The target is a SWIM zinc finger family protein from Acinetobacter johnsonii, and the sequence shown may be just one domain of it.

Target sequence: MSSLINFLSRFSNATLQRSLSYAKHIDRETIEFFEENDDVTMYAQIEGTDYYDTAITYNLKKDRLIDDDCTCPVGYNCKHAAALARLFFQEYRQEFQQRYADSQS

Starting binder sequence: QTYRLYRIIGGRLILIASGFRSFAEMRAYYRRNVPGVNRRLLDFLEAYAERRRARRAAADADA

Predicted structure:
């Protein structure tokens, strides 16, 4: 079982610090989930200078993030993706793992 | 391959469709059947899937 710190380890410490202020800027009404085999993609719009499209992809079998992107100027591994990843770990990961475990029986 | 589409409804994660054999099939279903679907969302996800494929191909070449 991964800790939050390990879950977010693809992001630099600087990115993680900058992402903390973006939790309240995630537009929760735009959250969508797309599952392809063992990969779950979480999408949301996040307010920064503009509204950005942000996605992360989480692998159920490996229990870790495997990709992300964002329409902000940084894109890959940006602070918006880090904020979305933190939200996923805190609020959704356990439910997806439970559903995955149930599907394996 | 299996594809599933989930949404948050009333604070709960709800499976709304499954059984698709490709992303394109799932996207077509989403566009036809999910009210208020945002073309921005679908265009972003298509581009994202392509970038993911490119990154995986680059990673495999380096392994």
């Amino acid at each position: 079982m991964s800790s939050l710190i390990n879950f977010l380890s693809r992001f630099s410490n600087a990115t993680l610090q900058r992402s903390l202020s973006y939790a309240k800027h995630i537009d929760r009404e735009t959250i969508e989930f797309f599952e392809e085999n063992d990969d779950v993609t979480m999408y949301a719009q996040i307010e920064g200078t503009d509204y950005y499209d942000t996605a992360i992809t989480y692998n159920l079998k490996k229990d870790r993030l495997i990709d992300d992107d964002c329409t902000c100027p940084v894109g890959y591994n940006c602070k918006h993706a880090a904020a979305l990843a933190r939200l996923f770990f805190q609020e959704y990961r356990q439910e997806f793992q439970q559903r995955y475990a149930d599907s394996q029986s | 391959q299996t594809y599933r589409l989930y949404r948050i409804i009333g604070g709960r994660l709800i499976l709304i469709a499954s059984g698709f054999r490709s992303f394109a099939e799932m996207r077509a279903y989403y566009r036809r059947n999910v009210p208020g679907v945002n073309r921005r969302l679908l265009d972003f996800l298509e581009a994202y899937a392509e970038r993911r494929r490119a990154r995986r191909a680059a990673a495999d070449a380096d392994a």

Everything that follows, from the structures to the verdicts on each variant, is a computer prediction; no binding has been measured.

What happens when A becomes Q at position 63 of the binder? This residue sits in the loop at the end of the chain, and the original A has no lasting contact with the target.

Result: the substitution is predicted to be neutral, and the working design stays as it is. Q63 finds no lasting contact either. A longer, polar side chain probably matters little where there is no target surface within reach.

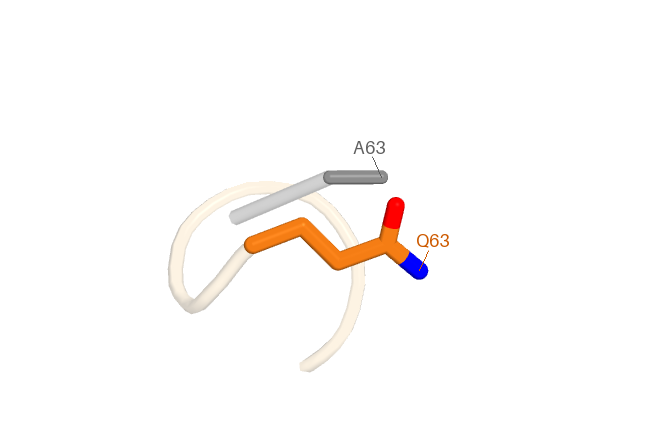
A to Q at position 63, with the old side chain in gray and the new one in orange; no target residue is close enough to be drawn. The close-ups each come from a single predicted structure, whose polar contacts are dashed; the text goes by what most predictions agree on, which may be fewer bonds.

Now take three substitutions together: Y to I at position 6, F to N at position 44 and L to E at position 45. Y6, in the first strand, pairs backbone to backbone with target F33, packs against F33, E35, F96 and R99, and hydrogen-bonds to E35. In the second helix, F44 lies against target Y43, D53, T54, A55 and T71, while L45 rests on target F34. Can the binder absorb all three changes?

Result: this variant is expected to be a far weaker binder, so the working design is unchanged. The model no longer places the three new residues reliably, so their contacts cannot be read. A likely reason is that two greasy helix residues have become polar or charged, but the trial cannot divide the blame among the three.

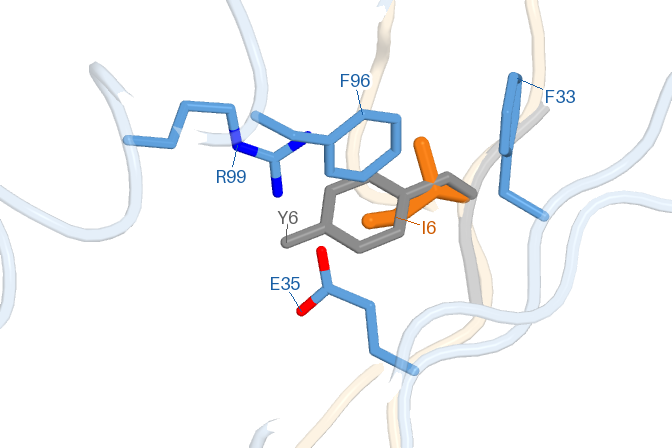
Y to I at position 6, with target residues F33, E35, F96 and R99.

How much does the second helix depend on the exact shape of its side chains? This variant combines F to Q at position 44, Y to M at position 48 and R to K at position 55. F44 has the contacts just described. Y48 packs against target T41, A55, D68 and D69 and hydrogen-bonds to T57, both side chain and backbone. R55 forms salt bridges with target D67 and D69, hydrogen-bonds to the backbone of D68 and touches Y76.

Result: the combination is computed to be unfavorable and is not kept. Q44 retains D53 and gains a hydrogen bond to D69, M48 keeps its packing on A55, D68 and D69 but loses the hydrogen bonds, and K55 has no lasting contact. The loss of aromatic surface and hydrogen bonds plausibly outweighs the one new bond.

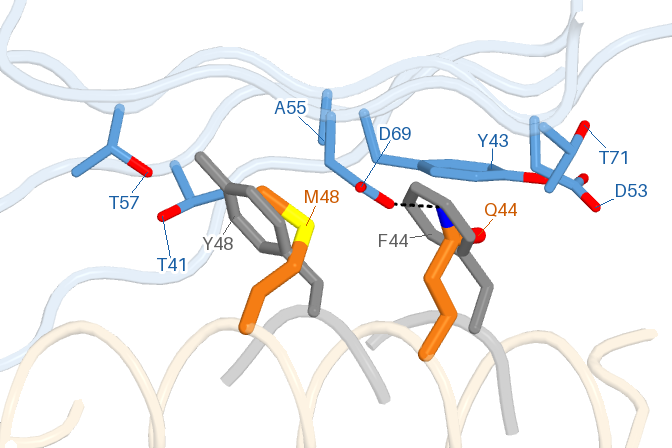
Y to M at position 48 and F to Q at position 44, with target residues T41, Y43, D53, A55, T57, D69 and T71.

Does it matter which positive residues face the target's acidic patch? Here R becomes Y at position 40, N at position 51 and K at position 55, all in the second helix. R40 forms a salt bridge with target D53 and hydrogen-bonds to the backbone of Y51. R51 pairs with target D69, and R55 with D67 and D69.

Result: affinity is expected to be reduced, and the working design carries on without these changes. Y40 and N51 make no lasting contact, while K55 keeps only the salt bridge to D67. Losing positive charge beside several aspartates is the probable cause, though the three effects cannot be separated.

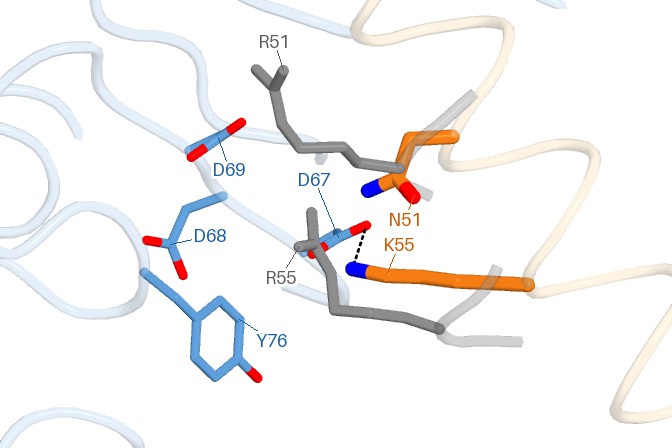
R to K at position 55 and R to N at position 51, with target residues D67, D68, D69 and Y76.

If an aromatic ring suits position 44, would a larger one suit it better? This variant changes only F to W there, where F44 packs against target Y43, D53, T54, A55 and T71.

Result: the substitution is predicted to be strongly deleterious, and F44 stays. The model gives no trustworthy placement for W44. Its greater bulk may not fit the space that F fills, although without a reliable pose this remains a guess.

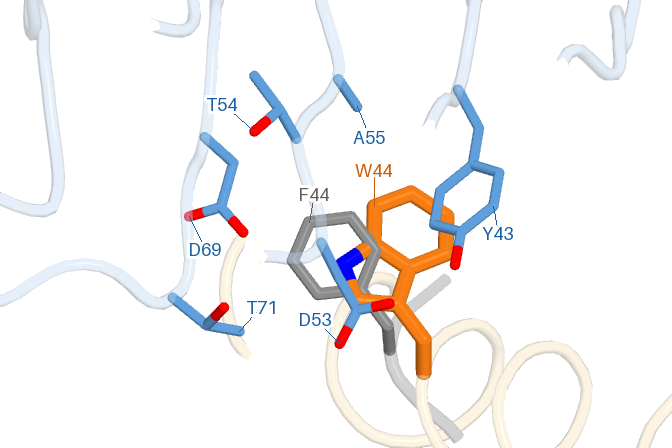
F to W at position 44, with target residues Y43, D53, T54, A55, D69 and T71.

What if charge is added to both ends of a short stretch? The variant carries V to K at position 37, in the loop before the second helix, L to E at position 41, in that helix, and A to Q at position 63. V37 and A63 touch nothing steadily, whereas L41 packs against target E32, F34 and Y43.

Result: this is expected to be a stronger binder, and all three substitutions join the working design. K37 forms a salt bridge with target E32. E41 keeps Y43 but now sits near E32, a like charge. Nearby, F44 adds contact with target C70 and L45 with Y43. The new K37 salt bridge is a reasonable explanation for the gain; E41's proximity to E32 is not, and the trial does not show what each change contributes.

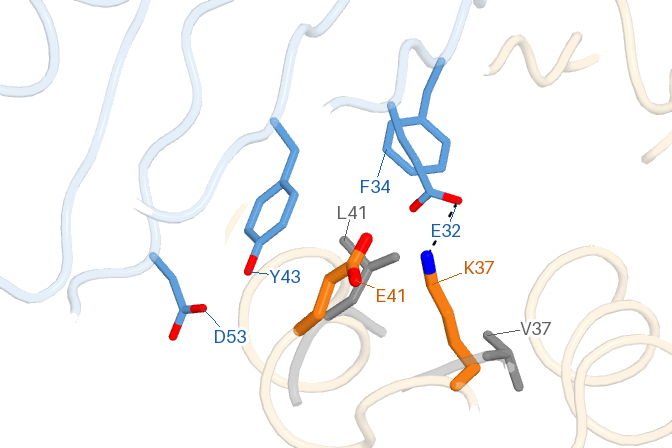
L to E at position 41 and V to K at position 37, with target residues E32, F34, Y43 and D53.

Can other side chains replace three of the binder's arginines? The substitutions are R to A at position 4, in the first strand, and R to Y at position 52 and R to K at position 56, in the second helix. R4 pairs with target E35 through both backbone and side chain. R52 forms salt bridges with target D39 and D67 and packs on T57, and R56 has a salt bridge with D39.

Result: the trio is computed to be unfavorable, so the arginines remain. A4 keeps only the backbone pairing with E35. Y52 hydrogen-bonds to D39 and packs on D39, I66 and D67, while K56 makes no lasting contact. Three side chains that paired with acids no longer do, which probably costs more than Y52's packing returns.

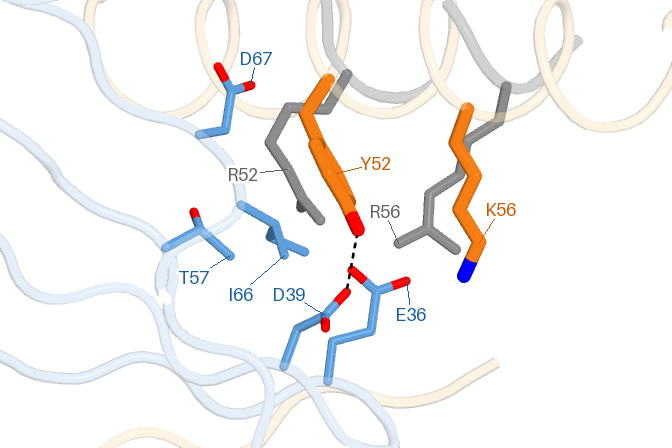
R to Y at position 52 and R to K at position 56, with target residues E36, D39, T57, I66 and D67.

Would more greasy bulk along the first strand help? This variant has R to F at position 4, Y to W at position 6 and M to I at position 26, the last in the first helix. R4 pairs with target E35, Y6 packs on F33, E35 and F96 and hydrogen-bonds to E35, and M26 rests on target F34.

Result: little changes, the variant being predicted to be roughly neutral, and the working design is kept. F4 packs on E35 without the salt bridge, W6 holds its hydrogen bond and reaches R99, and I26 still touches F34. Most contacts survive, which fits the flat outcome, though small effects could be cancelling one another.

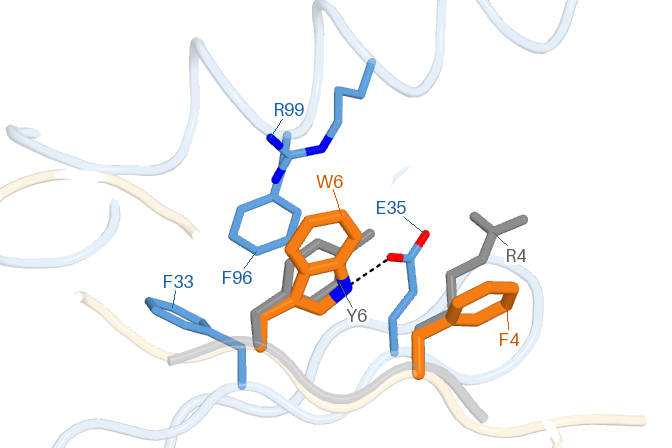
Y to W at position 6 and R to F at position 4, with target residues F33, E35, F96 and R99.

Is a hydrogen bond worth more than a greasy contact at position 30? Here Y becomes M in the first helix, where Y30 hydrogen-bonds to target E32.

Result: the single substitution is predicted to be beneficial and enters the working design. M30 gives up the bond to E32 and packs on target F34 instead. A flexible, nonpolar side chain probably suits that aromatic neighbor.

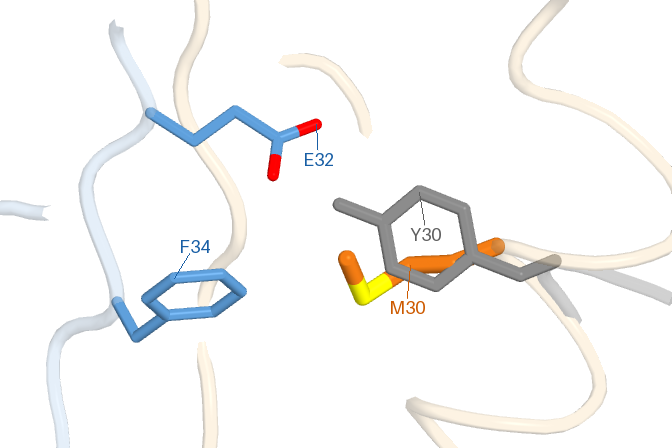
Y to M at position 30, with target residues E32 and F34.

What does trimming the first residue do? The variant changes Q to N at position 1, in the opening loop, where Q1 now has no lasting contact with the target.

Result: binding is expected to stay about the same, and Q1 is retained. N1 makes no lasting contact either, and swapping one polar residue for a slightly shorter one gives the target little to notice.

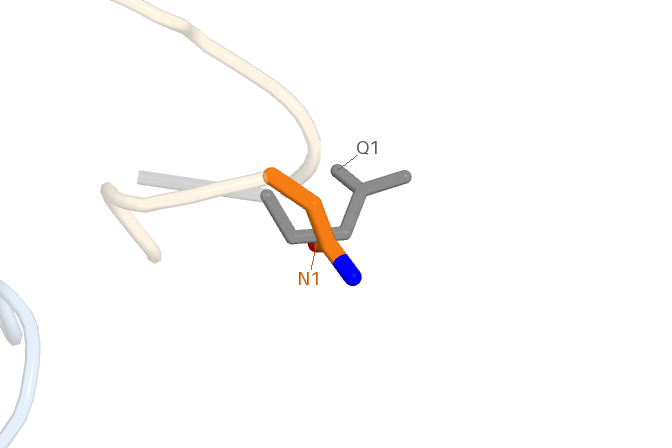
Q to N at position 1; no target residue is close enough to be drawn.

Can L45 lose a little length? L to V at position 45 is the only change, at a helix residue that packs on target F34 and Y43.

Result: the variant is expected to be a weaker binder, and L45 stays. V45 is listed against the same two residues, so the contacts alone do not explain the drop. A smaller side chain may simply cover them less fully.

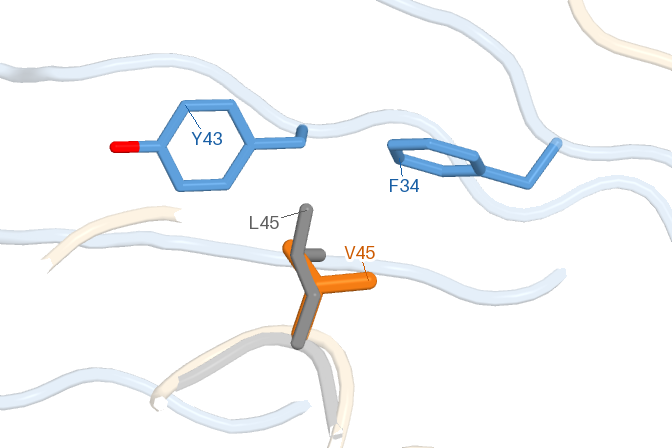
L to V at position 45, with target residues F34 and Y43.

Could an unused helix position be put to work? This variant changes A to L at position 49, where A49 has no lasting contact.

Result: the substitution is expected to enhance affinity, and L49 becomes part of the working design. It packs on target F34. Nearby, R52 trades its salt bridge with D67 for one with E36 and adds hydrogen bonds to T41 and T57. The extra greasy surface against F34 is the likeliest source of the gain.

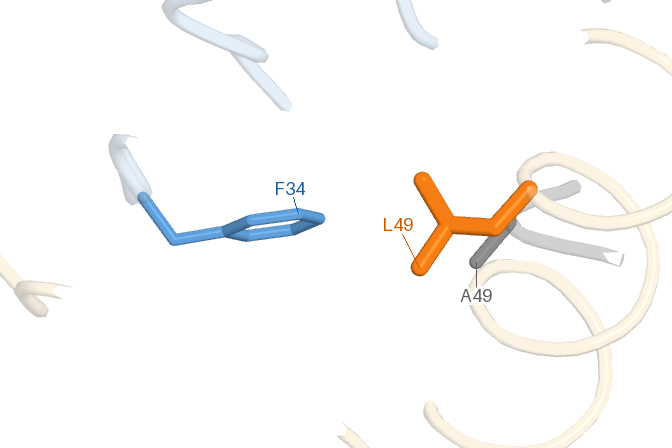
A to L at position 49, with target residue F34.

What follows from a reshaped strand, an acid in a turn and a reversed charge in the helix? The substitutions are I to L at position 8, G to D at position 10 and R to E at position 55. I8 packs on target F33 and Y92, G10 touches nothing steadily, and R55 holds a salt bridge with target D67.

Result: together they are computed to be favorable, and all three are carried forward. L8 adds contact with target I31, D10 stays free of contact, and E55 sits near D67, a like charge. R51 and R52 now both form salt bridges with D67. The wider reach of L8 may help, but E55's surroundings do not explain a gain, and the credit cannot be assigned.

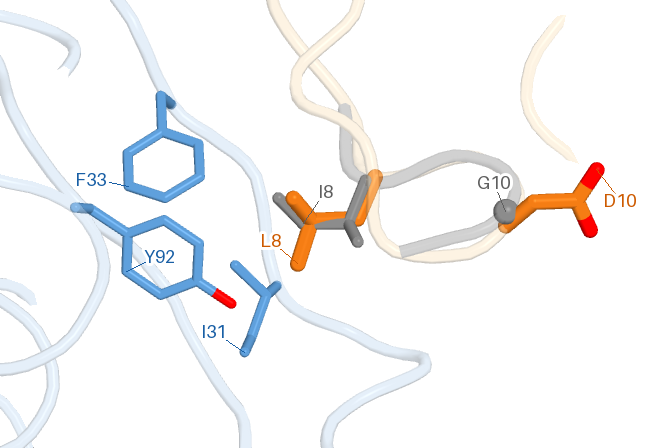
I to L at position 8 and G to D at position 10, with target residues I31, F33 and Y92.

How do three changes around the target's E35 and E36 fare? This variant has Y to N at position 3, R to M at position 4 and R to Y at position 53. Y3 packs on target E36, R4 pairs with E35 through the backbone and packs on it, and R53, in the second helix, has a salt bridge with E36.

Result: a much weaker binder is expected, and none of the three is kept. N3 and Y53 still pack on E36, but the salt bridge is gone, and M4 keeps only the backbone pairing. L8 also loses its contact with F33. Giving up a positive charge beside E36 is a plausible part of the cause.

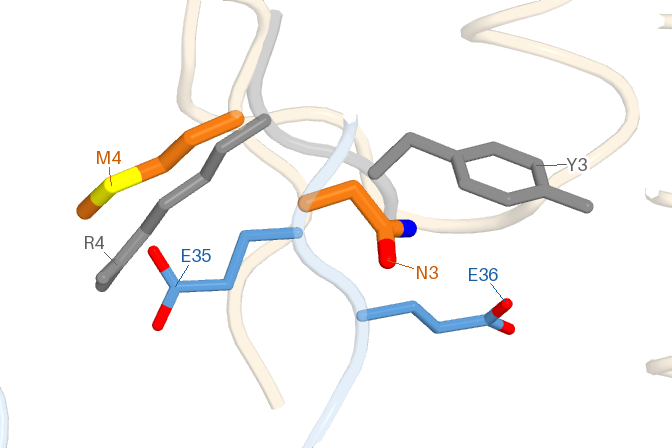
R to M at position 4 and Y to N at position 3, with target residues E35 and E36.

And if position 45 is cut back further? L to A is made alone, at the residue that packs on target F34 and Y43.

Result: the change is predicted to be severely deleterious, so L45 stays. A45 keeps F34 but not Y43, and M26 loses F34 as well. T2 gains backbone pairing with target N37, which evidently does not compensate. The small side chain probably leaves too much greasy surface uncovered.

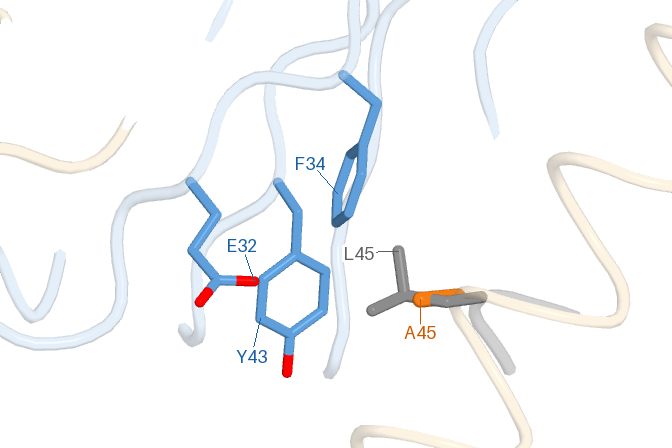
L to A at position 45, with target residues E32, F34 and Y43.

Should the acid at position 41 go back to L? That substitution, E to L, comes with Q to S at position 1 and T to H at position 2. E41 packs on target Y43, hydrogen-bonds to Q45 and lies near E32. Q1 packs on E36, and T2 only grazes E35 and E36.

Result: affinity is expected to be greatly reduced, and E41 remains. L41 packs on E32 and Y43, H2 gains backbone pairing with N37, and S1 has only a faint contact. Meanwhile K37 loses its salt bridge with E32, M30 its contact with F34 and L45 its contact with Y43. Those scattered losses may explain the drop, but no single change can be blamed.

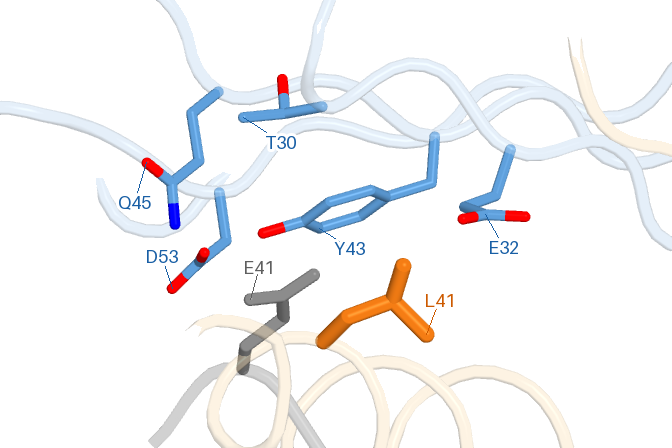
E to L at position 41, with target residues T30, E32, Y43, Q45 and D53.

What if F44 becomes an acid? The variant joins F to D at position 44 with E to Y at position 55 and R to S at position 56. F44 packs on target Y43, D53, T54, A55, D69, C70 and T71. E55 lies near D67, and R56 has a salt bridge with D39.

Result: the variant is computed to be highly unfavorable, and the working design stands. D44 keeps only T71 and sits near D53, a like charge, while Y55 and S56 make no lasting contact. Replacing a ring with an acid beside an aspartate is a likely contributor, alongside the lost R56 salt bridge.

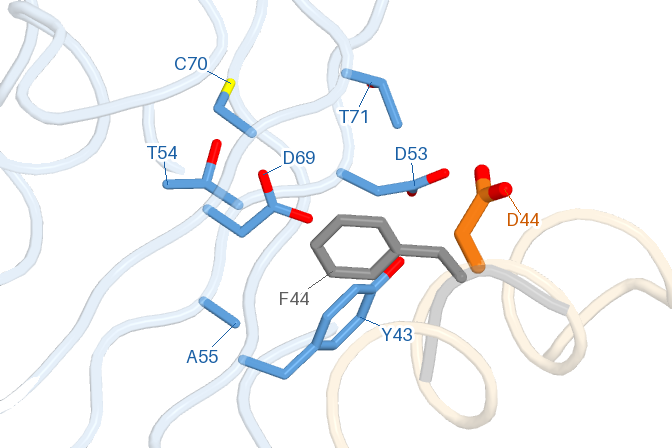
F to D at position 44, with target residues Y43, D53, T54, A55, D69, C70 and T71.

The best design overall carries I8L, G10D, Y30M, V37K, L41E, A49L, R55E and A63Q, and it is predicted to be a far stronger binder than the start.

Final binder sequence: QTYRLYRLIDGRLILIASGFRSFAEMRAYMRRNVPGKNRRELDFLEAYLERRRAERAAADADQ

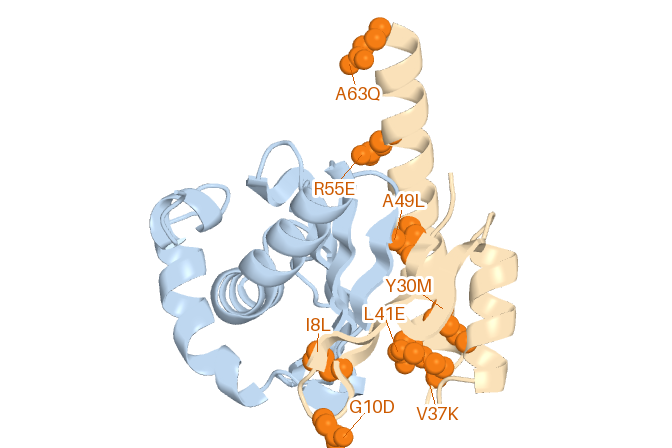
The whole final complex, with the target in pale blue, the binder in pale orange and the side chains that differ from the start as orange spheres.

What does this target want from a binder? The predictions favor a greasy cluster around target F34, built from M30, L45 and L49, with M26 beside them. Position 45 calls for the full size of L, since V and A each cost affinity on their own. Position 44 favors F: W alone fares far worse, and every variant with a polar or acidic residue there also loses, though always in company. On the first strand, Y6 tolerates W in one combination, while L8 offers broad contact with I31, F33 and Y92.

Around that core, the target's many acids favor positive side chains, as with K37 near E32, R40 near D53, R51 and R52 near D67, R53 near E36 and R56 near D39. The evidence here comes only from combined changes. Nor is positive charge a rule for every position, because E41 and E55 both arrived in improved variants despite acidic neighbors. What the predictions advise against is shrinking L45, replacing F44 or stripping several arginines at once. Positions 1 and 63, by contrast, have little influence when changed alone to N and Q.